Reshaping a nanobody against an iron-sulfur protein

A phenylalanine sits on a helix of our target, a 4Fe-4S dicluster domain-containing protein from the Bacteroidota/Chlorobiota group, offering a flat, oily ring for a binder to gather around. The binder here is a 126-residue nanobody. Every structure and outcome below is computed, with a prediction of the interface standing in for any laboratory measurement.

Target sequence: MAETTKQKKVKGAVVITAERCKGCGFCVEFCPPDALKLSEQYNKKGYHPPILISEELCNGCNICGLMCPDFAIYGFISAQKKGAKAA

Starting nanobody: QVQLVESGGGLVQAGGSLRLSCAASGRTSSILITGWFRQAPGKEREIVGAIASYKPKTYYADSVRGRVTISRDYAQNTVYLQMNSLKPEDTAVYYCAAIAAPDDYYYYYYYAKMYWGQGTQVTVSS

Backbone model:
């Protein structure tokens, strides 16, 4: 019986400052759990910034933030307790 | 720890080609993404392209798409940036960067760190 302990119930989130984004698409393409997609909406610069598909998909690794040259997205670990809705 | 050393920069005529190398040492098996960035005088640093180790993905910025290729030599722990049809606007300092996992492999995506080379100058004359 394989356990799922290698994920350790870590939940992630992102902060997206859409107006800084210049639409390179890197964060969407390279997100390991594929938690991001490009928004249908344009920011004021005419680019499609990323949005989170679902809060449940993000693991908080911050690969998106480490590579973003526009400082438009950051990932972080948001919840430590399992099962709490407010977590 | 990962160390990165860029090489291959220099002066080149417009329309010419240049190949940059990024040699990695240290814990090279922990590298998840190797990327190329550039910064021209008076401009913000921009991504040029990147290659992942955890899926078959490469990325190229629109400003260079069709003119550059990123490739990897696993035996030499080296990532290359092949640049063709160079233009004066490609003049910049080019930086290699790597995102690498920490020592604890059961969190290998969490707490990744970014390492930078010192940069190599590319100058494209008209």
């Amino acid at each position: 019986m394989a356990e799922t302990t290698k994920q350790k119930k870590v939940k992630g989130a992102v902060v997206i400052t859409a107006e800084r984004c210049k639409g390179c698409g890197f964060c969407v393409e390279f997100c390991p759990p594929d938690a991001l997609k490009l928004s249908e909406q344009y920011n004021k610069k005419g680019y499609h910034p990323p949005i989170l598909i679902s809060e449940e998909l993000c693991n908080g690794c911050n690969i998106c933030g480490l590579m973003c040259p526009d400082f438009a997205i950051y990932g972080f670990i948001s919840a430590q307790k399992k099962g709490a809705k407010a977590a | 720890q990962v160390q990165l050393v860029e090489s291959g920069g220099g002066l080149v005529q417009a329309g010419g080609s240049l190949r940059l190398s990024c040699a990695a040492s240290g814990r090279t098996s922990s590298i998840l993404i190797t990327g190329w960035f550039r910064q021209a005088p008076g401009k913000e640093r921009e991504i040029v392209g990147a290659i992942a180790s955890y899926k078959p993905k490469t990325y190229y910025a629109d400003s260079v798409r069709g003119r550059v290729t990123i490739s990897r030599d696993y035996a030499q722990n080296t990532v290359y940036l092949q640049m063709n049809s160079l233009k004066p606007e490609d003049t910049a300092v080019y930086y290699c960067a790597a995102i690498a996992a920490p020592d604890d492999y059961y969190y290998y995506y969490y707490y990744a760190k970014m390492y930078w080379g010192q940069g190599t100058q590319v100058t494209v004359s008209s």

Numbering runs sequentially along each chain, without an antibody scheme. That phenylalanine is the target's F30, and the starting nanobody surrounds it with I33 from its first binding loop, CDR1, and several residues from CDR2. The third loop, CDR3, lays I99 and M114 against a hydrophobic patch formed by the target's I63, L66 and M67. Each variant is built on the running best, and its replacements are kept only if predicted binding improves.

We begin with Y106→I, at a CDR3 tyrosine with no lasting hold on the target. This variant is predicted to bind about as tightly as the running best. Isoleucine finds no partner either, which probably explains the indifference, although the binder's Y111 lets go of target I77.

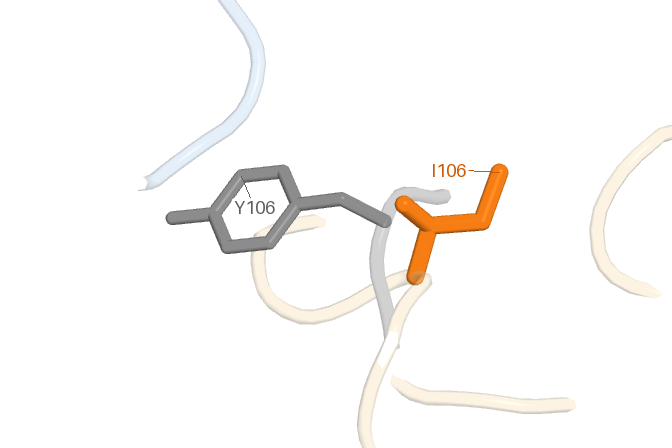
Y106→I, with the old side chain in gray and the new in orange; target residues, blue in close-ups, are too distant to appear here. These views use one predicted model apiece and draw its polar contacts as dashes; the text counts only contacts that most of the models share.

Next is Y54→R/I99→W. In CDR2, Y54 hydrogen-bonds to the backbone of target F30 and rests on P32, while I99 meets target I63, L66 and M67. The takeaway is that predicted binding deteriorates sharply. The model cannot place this variant reliably, so its contacts are unknown. Tryptophan may be too bulky for the patch, but either replacement could be responsible.

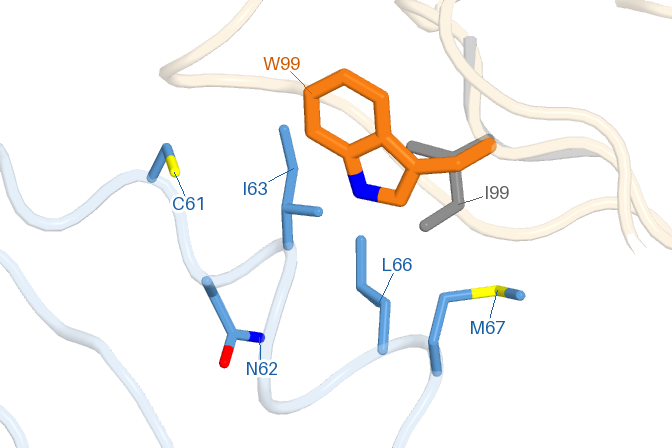
I99→W laid onto the earlier design's pose, beside target C61, N62, I63, L66 and M67.

Y110→R changes a CDR3 tyrosine lying against target V10 and N59. The thing to know is that it leaves the modelled interaction about as strong as before. Arginine keeps V10 and trades N59 for I77, which the binder's Y111 releases. Its long carbon stem can plausibly stand in for the ring.

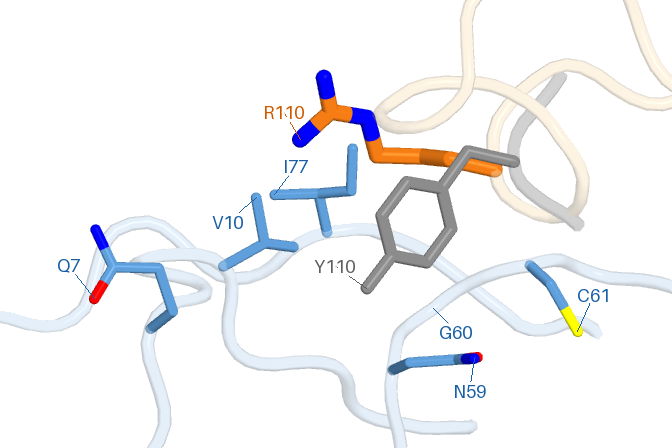
Y110→R with target Q7, V10, N59, G60, C61 and I77.

One position earlier, Y109→R replaces a tyrosine that touches target P32. Next to the running best, this variant is expected to bind about equally well. Arginine only grazes target C61, and the binder's Y110 and Y111 lose target V10 and I77 respectively. The ring's contact with P32 seems dispensable.

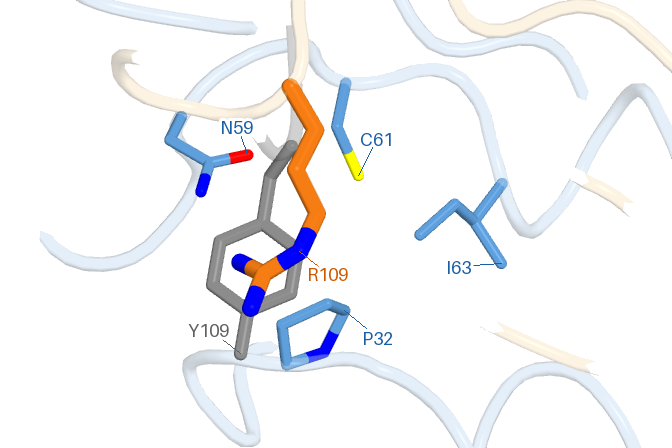
Y109→R with target P32, N59, C61 and I63.

A112→I enlarges a CDR3 alanine that just brushes target L66. It is predicted to roughly preserve affinity. Isoleucine reaches target I63, while the binder's Y109 moves from target P32 to N59 and Y111 comes off target I77. The gains and losses may cancel, and the starting design remains the running best.

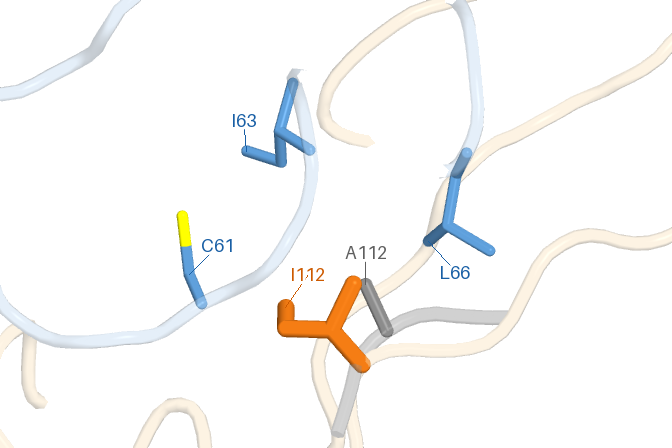
A112→I with target C61, I63 and L66.

A112→L replaces the same alanine, with its faint touch on target L66. This variant is predicted to bind more tightly, and it becomes the running best. Leucine settles against target C61 and I63, although the binder's A50 and Y111 lose target F26 and I77 respectively. Leucine and isoleucine are the same size, so shape is the likely difference: branching farther from the backbone may put leucine's bulk where this hydrophobic surface can use it.

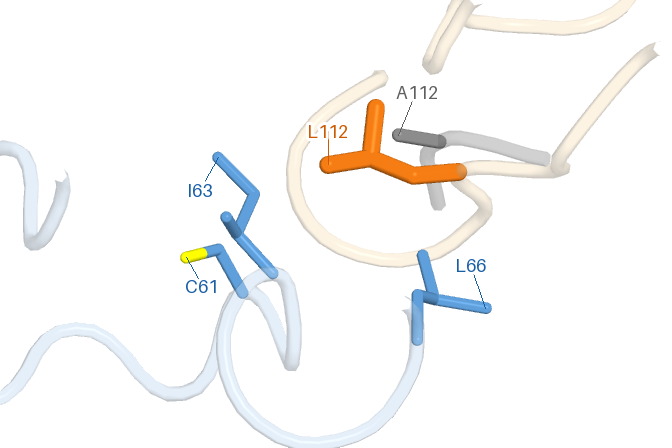
A112→L with target C61, I63 and L66.

I99→L alters the CDR3 isoleucine that now rests on target L66 and M67. Here predicted binding deteriorates. Leucine touches the same residues, so the contacts alone do not explain the drop. Perhaps the stiffer isoleucine, branched close to the backbone, fits this spot more snugly.

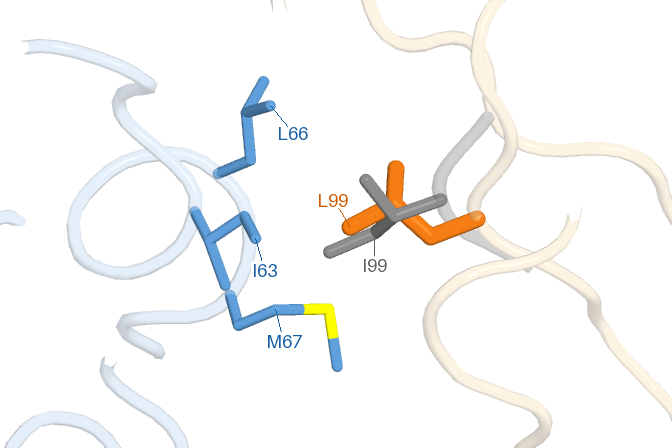
I99→L with target I63, L66 and M67.

I33→M/L112→E changes the CDR1 residue spanning target F30 and I63, along with the leucine on target C61 and I63. The pair greatly weakens the computed interaction, and no dependable bound arrangement emerges. Pressing a charged glutamate against a hydrophobic surface is probably costly, though methionine's share cannot be separated out.

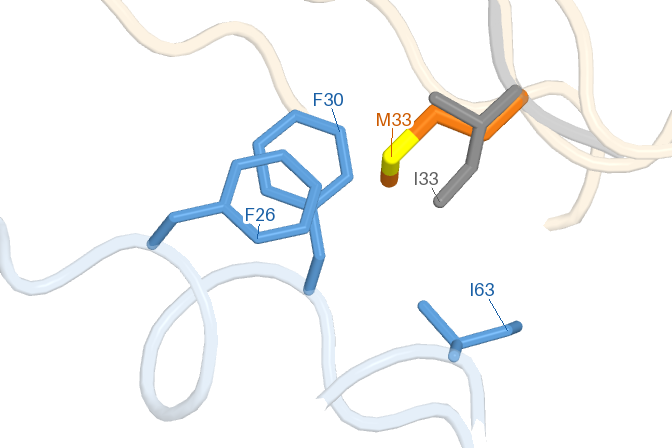
I33→M laid onto the earlier design's pose, beside target F26, F30 and I63.

In I99→Y/Y106→L, the outgoing isoleucine lies on target L66 and M67, while the outgoing tyrosine has no regular partner. Next to the running best, this variant is predicted to bind far worse. Y99 hydrogen-bonds to the backbone of target C61 and touches I63 and L66, while L106 stays free. The nanobody shifts, bringing its Y109 onto target N59, and both position 99 and framework F37 lose target M67. The large ring at 99 is the likelier cause, though it is not tested alone.

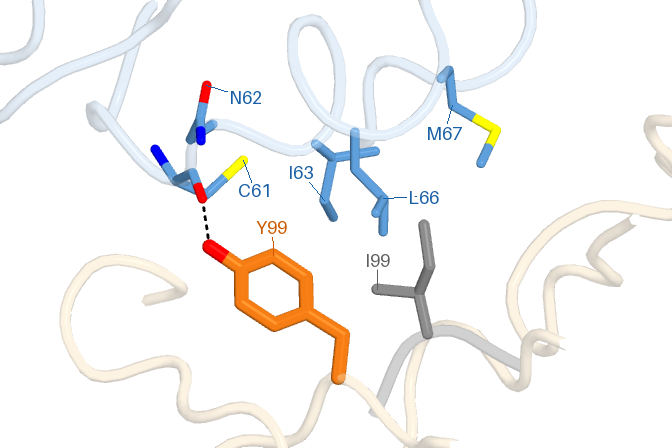
I99→Y with target C61, N62, I63, L66 and M67.

K57→F/Y110→I replaces a CDR2 lysine lying along target E29 and F30, and the tyrosine now touching target V10 and I77. It is predicted to reduce affinity. F57 keeps the lysine's neighbours, while I110 holds only I77. Removing a positive charge beside acidic E29 could hurt, as could losing V10, and this variant cannot tell the two apart.

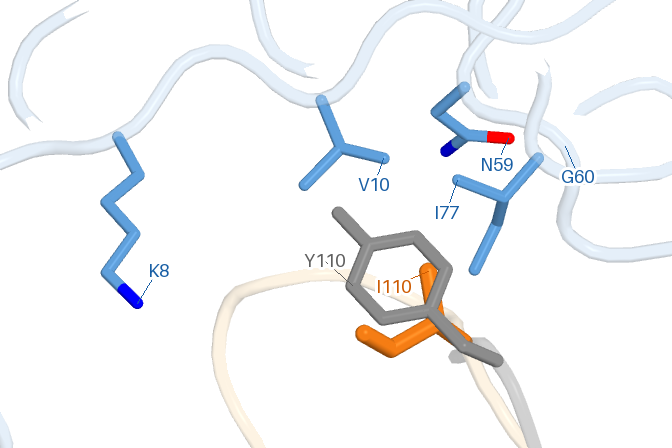
Y110→I with target K8, V10, N59, G60 and I77.

A100→S adds a hydroxyl to a CDR3 residue that makes no consistent contact with the target. The variant is predicted to bind more tightly, so S100 joins L112 in the running best. Serine stays clear of the target too, leaving no direct explanation. Elsewhere, framework E44 forms a salt bridge with target K22 while approaching the like-charged D70, and the binder's Y54 stops leaning on target F30. Serine may subtly alter the loop and how the nanobody sits.

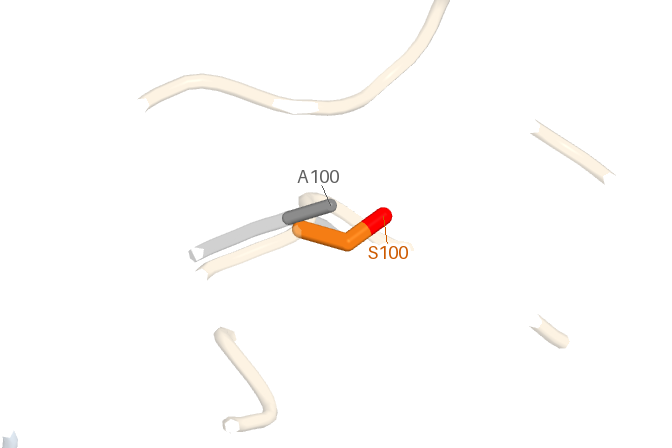
A100→S, with no target residue near enough to draw.

Y110→F removes the hydroxyl from the tyrosine on target V10 and I77. The takeaway is a decline in predicted binding. Phenylalanine keeps both partners, so the cause is not evident from the contacts. Since arginine is tolerated here in the starting design, this position may prefer a long side chain with a polar tip.

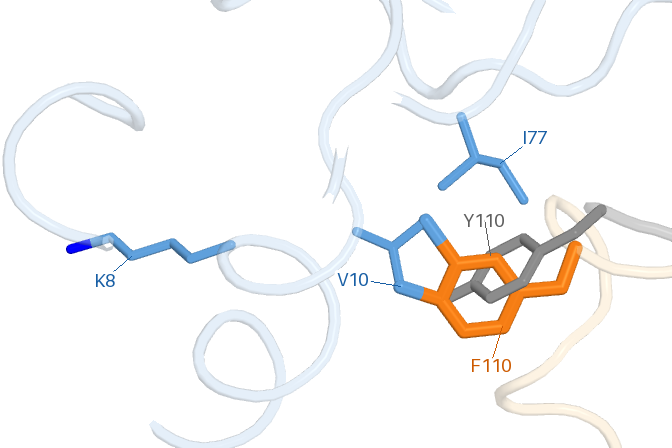
Y110→F with target K8, V10 and I77.

L112→P swaps out the leucine on target C61 and I63. It weakens the modelled interaction. Proline touches both residues, but the binder's I33 loses target I63, its E44 leaves target K22 and D70, and its Y54 returns to target F30. Proline's constrained backbone may reshape CDR3, with effects that spread across the interface.

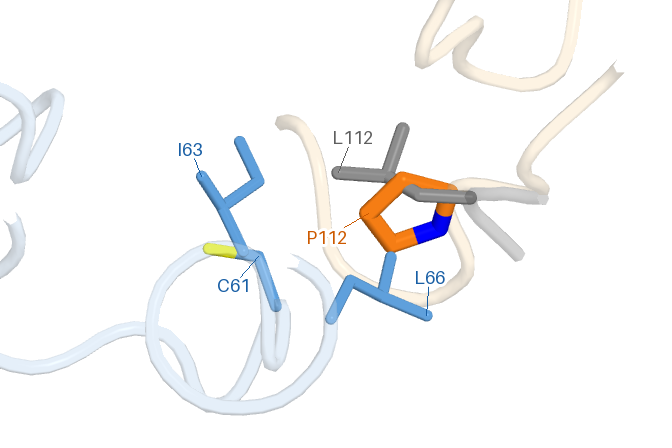
L112→P with target C61, I63 and L66.

I99→M replaces an isoleucine that at this stage meets target I63, L66 and M67. Next to the running best, the variant is expected to bind far worse. Methionine reaches the same residues and the binder's L112 gains target L66, while E44 moves away from target K22 and D70. These changes hardly account for so large a drop, but a flexible, unbranched chain may fill the site less well than compact isoleucine.

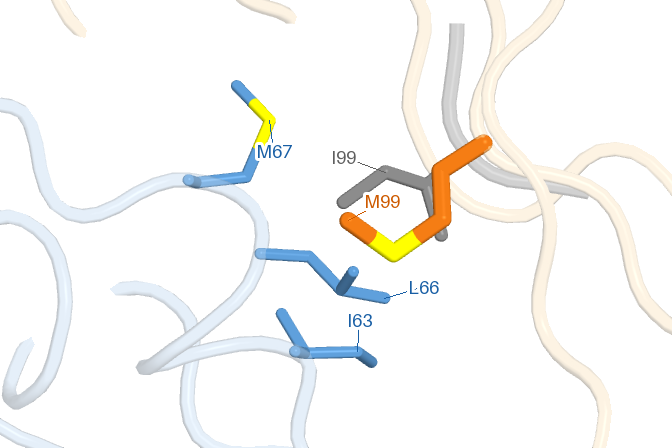
I99→M with target I63, L66 and M67.

K55→H/T58→I falls in CDR2. K55 hydrogen-bonds to the backbones of target E29 and C31, lies against F30 and forms a salt bridge with D34, whereas T58 only skims E29 and F30. The pair is predicted to enhance affinity, and both replacements are kept. H55 has no persistent contact, and I58 remains as peripheral as threonine. The binder's A52 loses target F30, and Y54 gives up both its hydrogen bond to F30 and its contact with P32. In exchange, the binder's K57 hydrogen-bonds to the backbone of target E29, and Y59 comes to rest on E29. With so much lost, the contacts explain the gain poorly. The loop may sit more comfortably, but neither replacement can be credited alone.

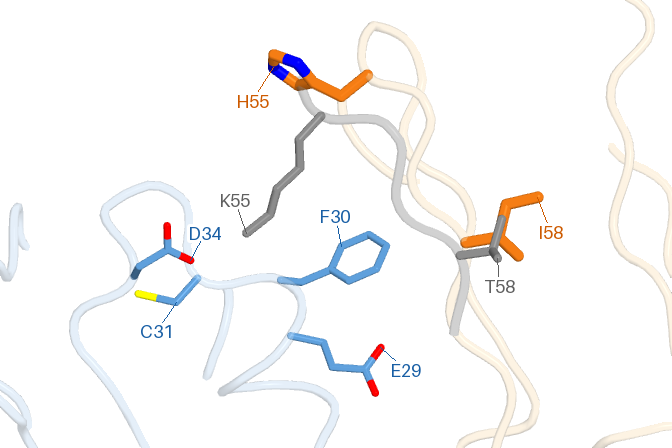
K55→H/T58→I with target E29, F30, C31 and D34.

Y111→R changes a CDR3 tyrosine that by now has no stable target contact. This variant is predicted to bind about as tightly as the running best, so it is not kept. Arginine is equally unengaged, presumably leaving its charge in solvent.

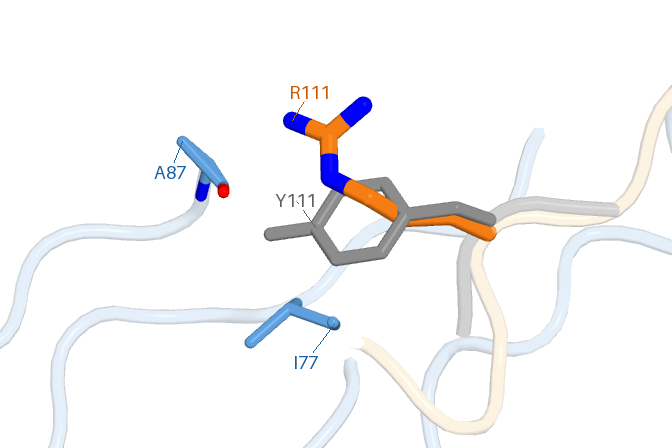
Y111→R with target I77 and A87.

The best design overall carries K55→H/T58→I/A100→S/A112→L. Its interface is modelled with confidence, and it is predicted to bind far better than the starting nanobody.

Final nanobody: QVQLVESGGGLVQAGGSLRLSCAASGRTSSILITGWFRQAPGKEREIVGAIASYHPKIYYADSVRGRVTISRDYAQNTVYLQMNSLKPEDTAVYYCAAISAPDDYYYYYYYLKMYWGQGTQVTVSS

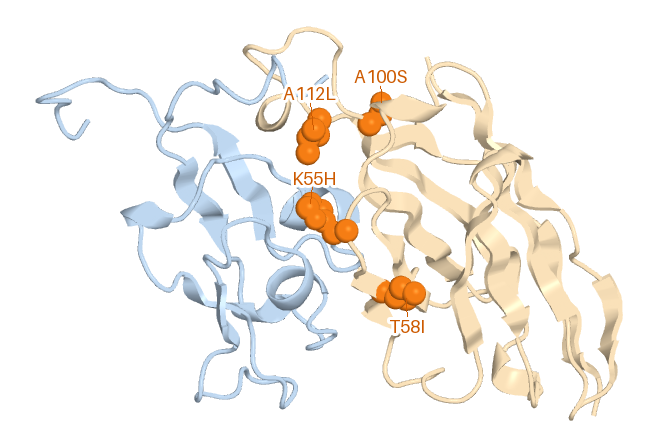
The whole final complex, with the target in pale blue, the binder in pale orange and the side chains that differ from the start as orange spheres.

The predictions favor a binder that covers two hydrophobic helical surfaces on this target. Around target F26 and F30, the contacts come from the binder's aliphatic I33, I47 and A50, together with K57 and Y59, which also hydrogen-bond to the target's backbone. Over target I63, L66 and M67, they come from the binder's I33, F37, I99, L112 and M114. Several of these are never varied alone, so their roles rest on the modelled structure.

Where there are direct comparisons, shape appears to matter as much as oiliness: the predictions favor isoleucine at binder position 99 and leucine at 112. They also favor serine at 100, histidine at 55 paired with isoleucine at 58, and a polar-tipped side chain at 110, where the final tyrosine touches target V10, N59 and I77 and hydrogen-bonds to the backbone of K8. Positions 106, 109 and 111 tolerate the single replacements tried. The predictions argue against leucine or methionine at 99, proline at 112 and phenylalanine at 110. With less certainty, because the evidence comes from paired replacements, they also discourage large rings at 99, a negative charge at 112 and giving up the lysine at 57.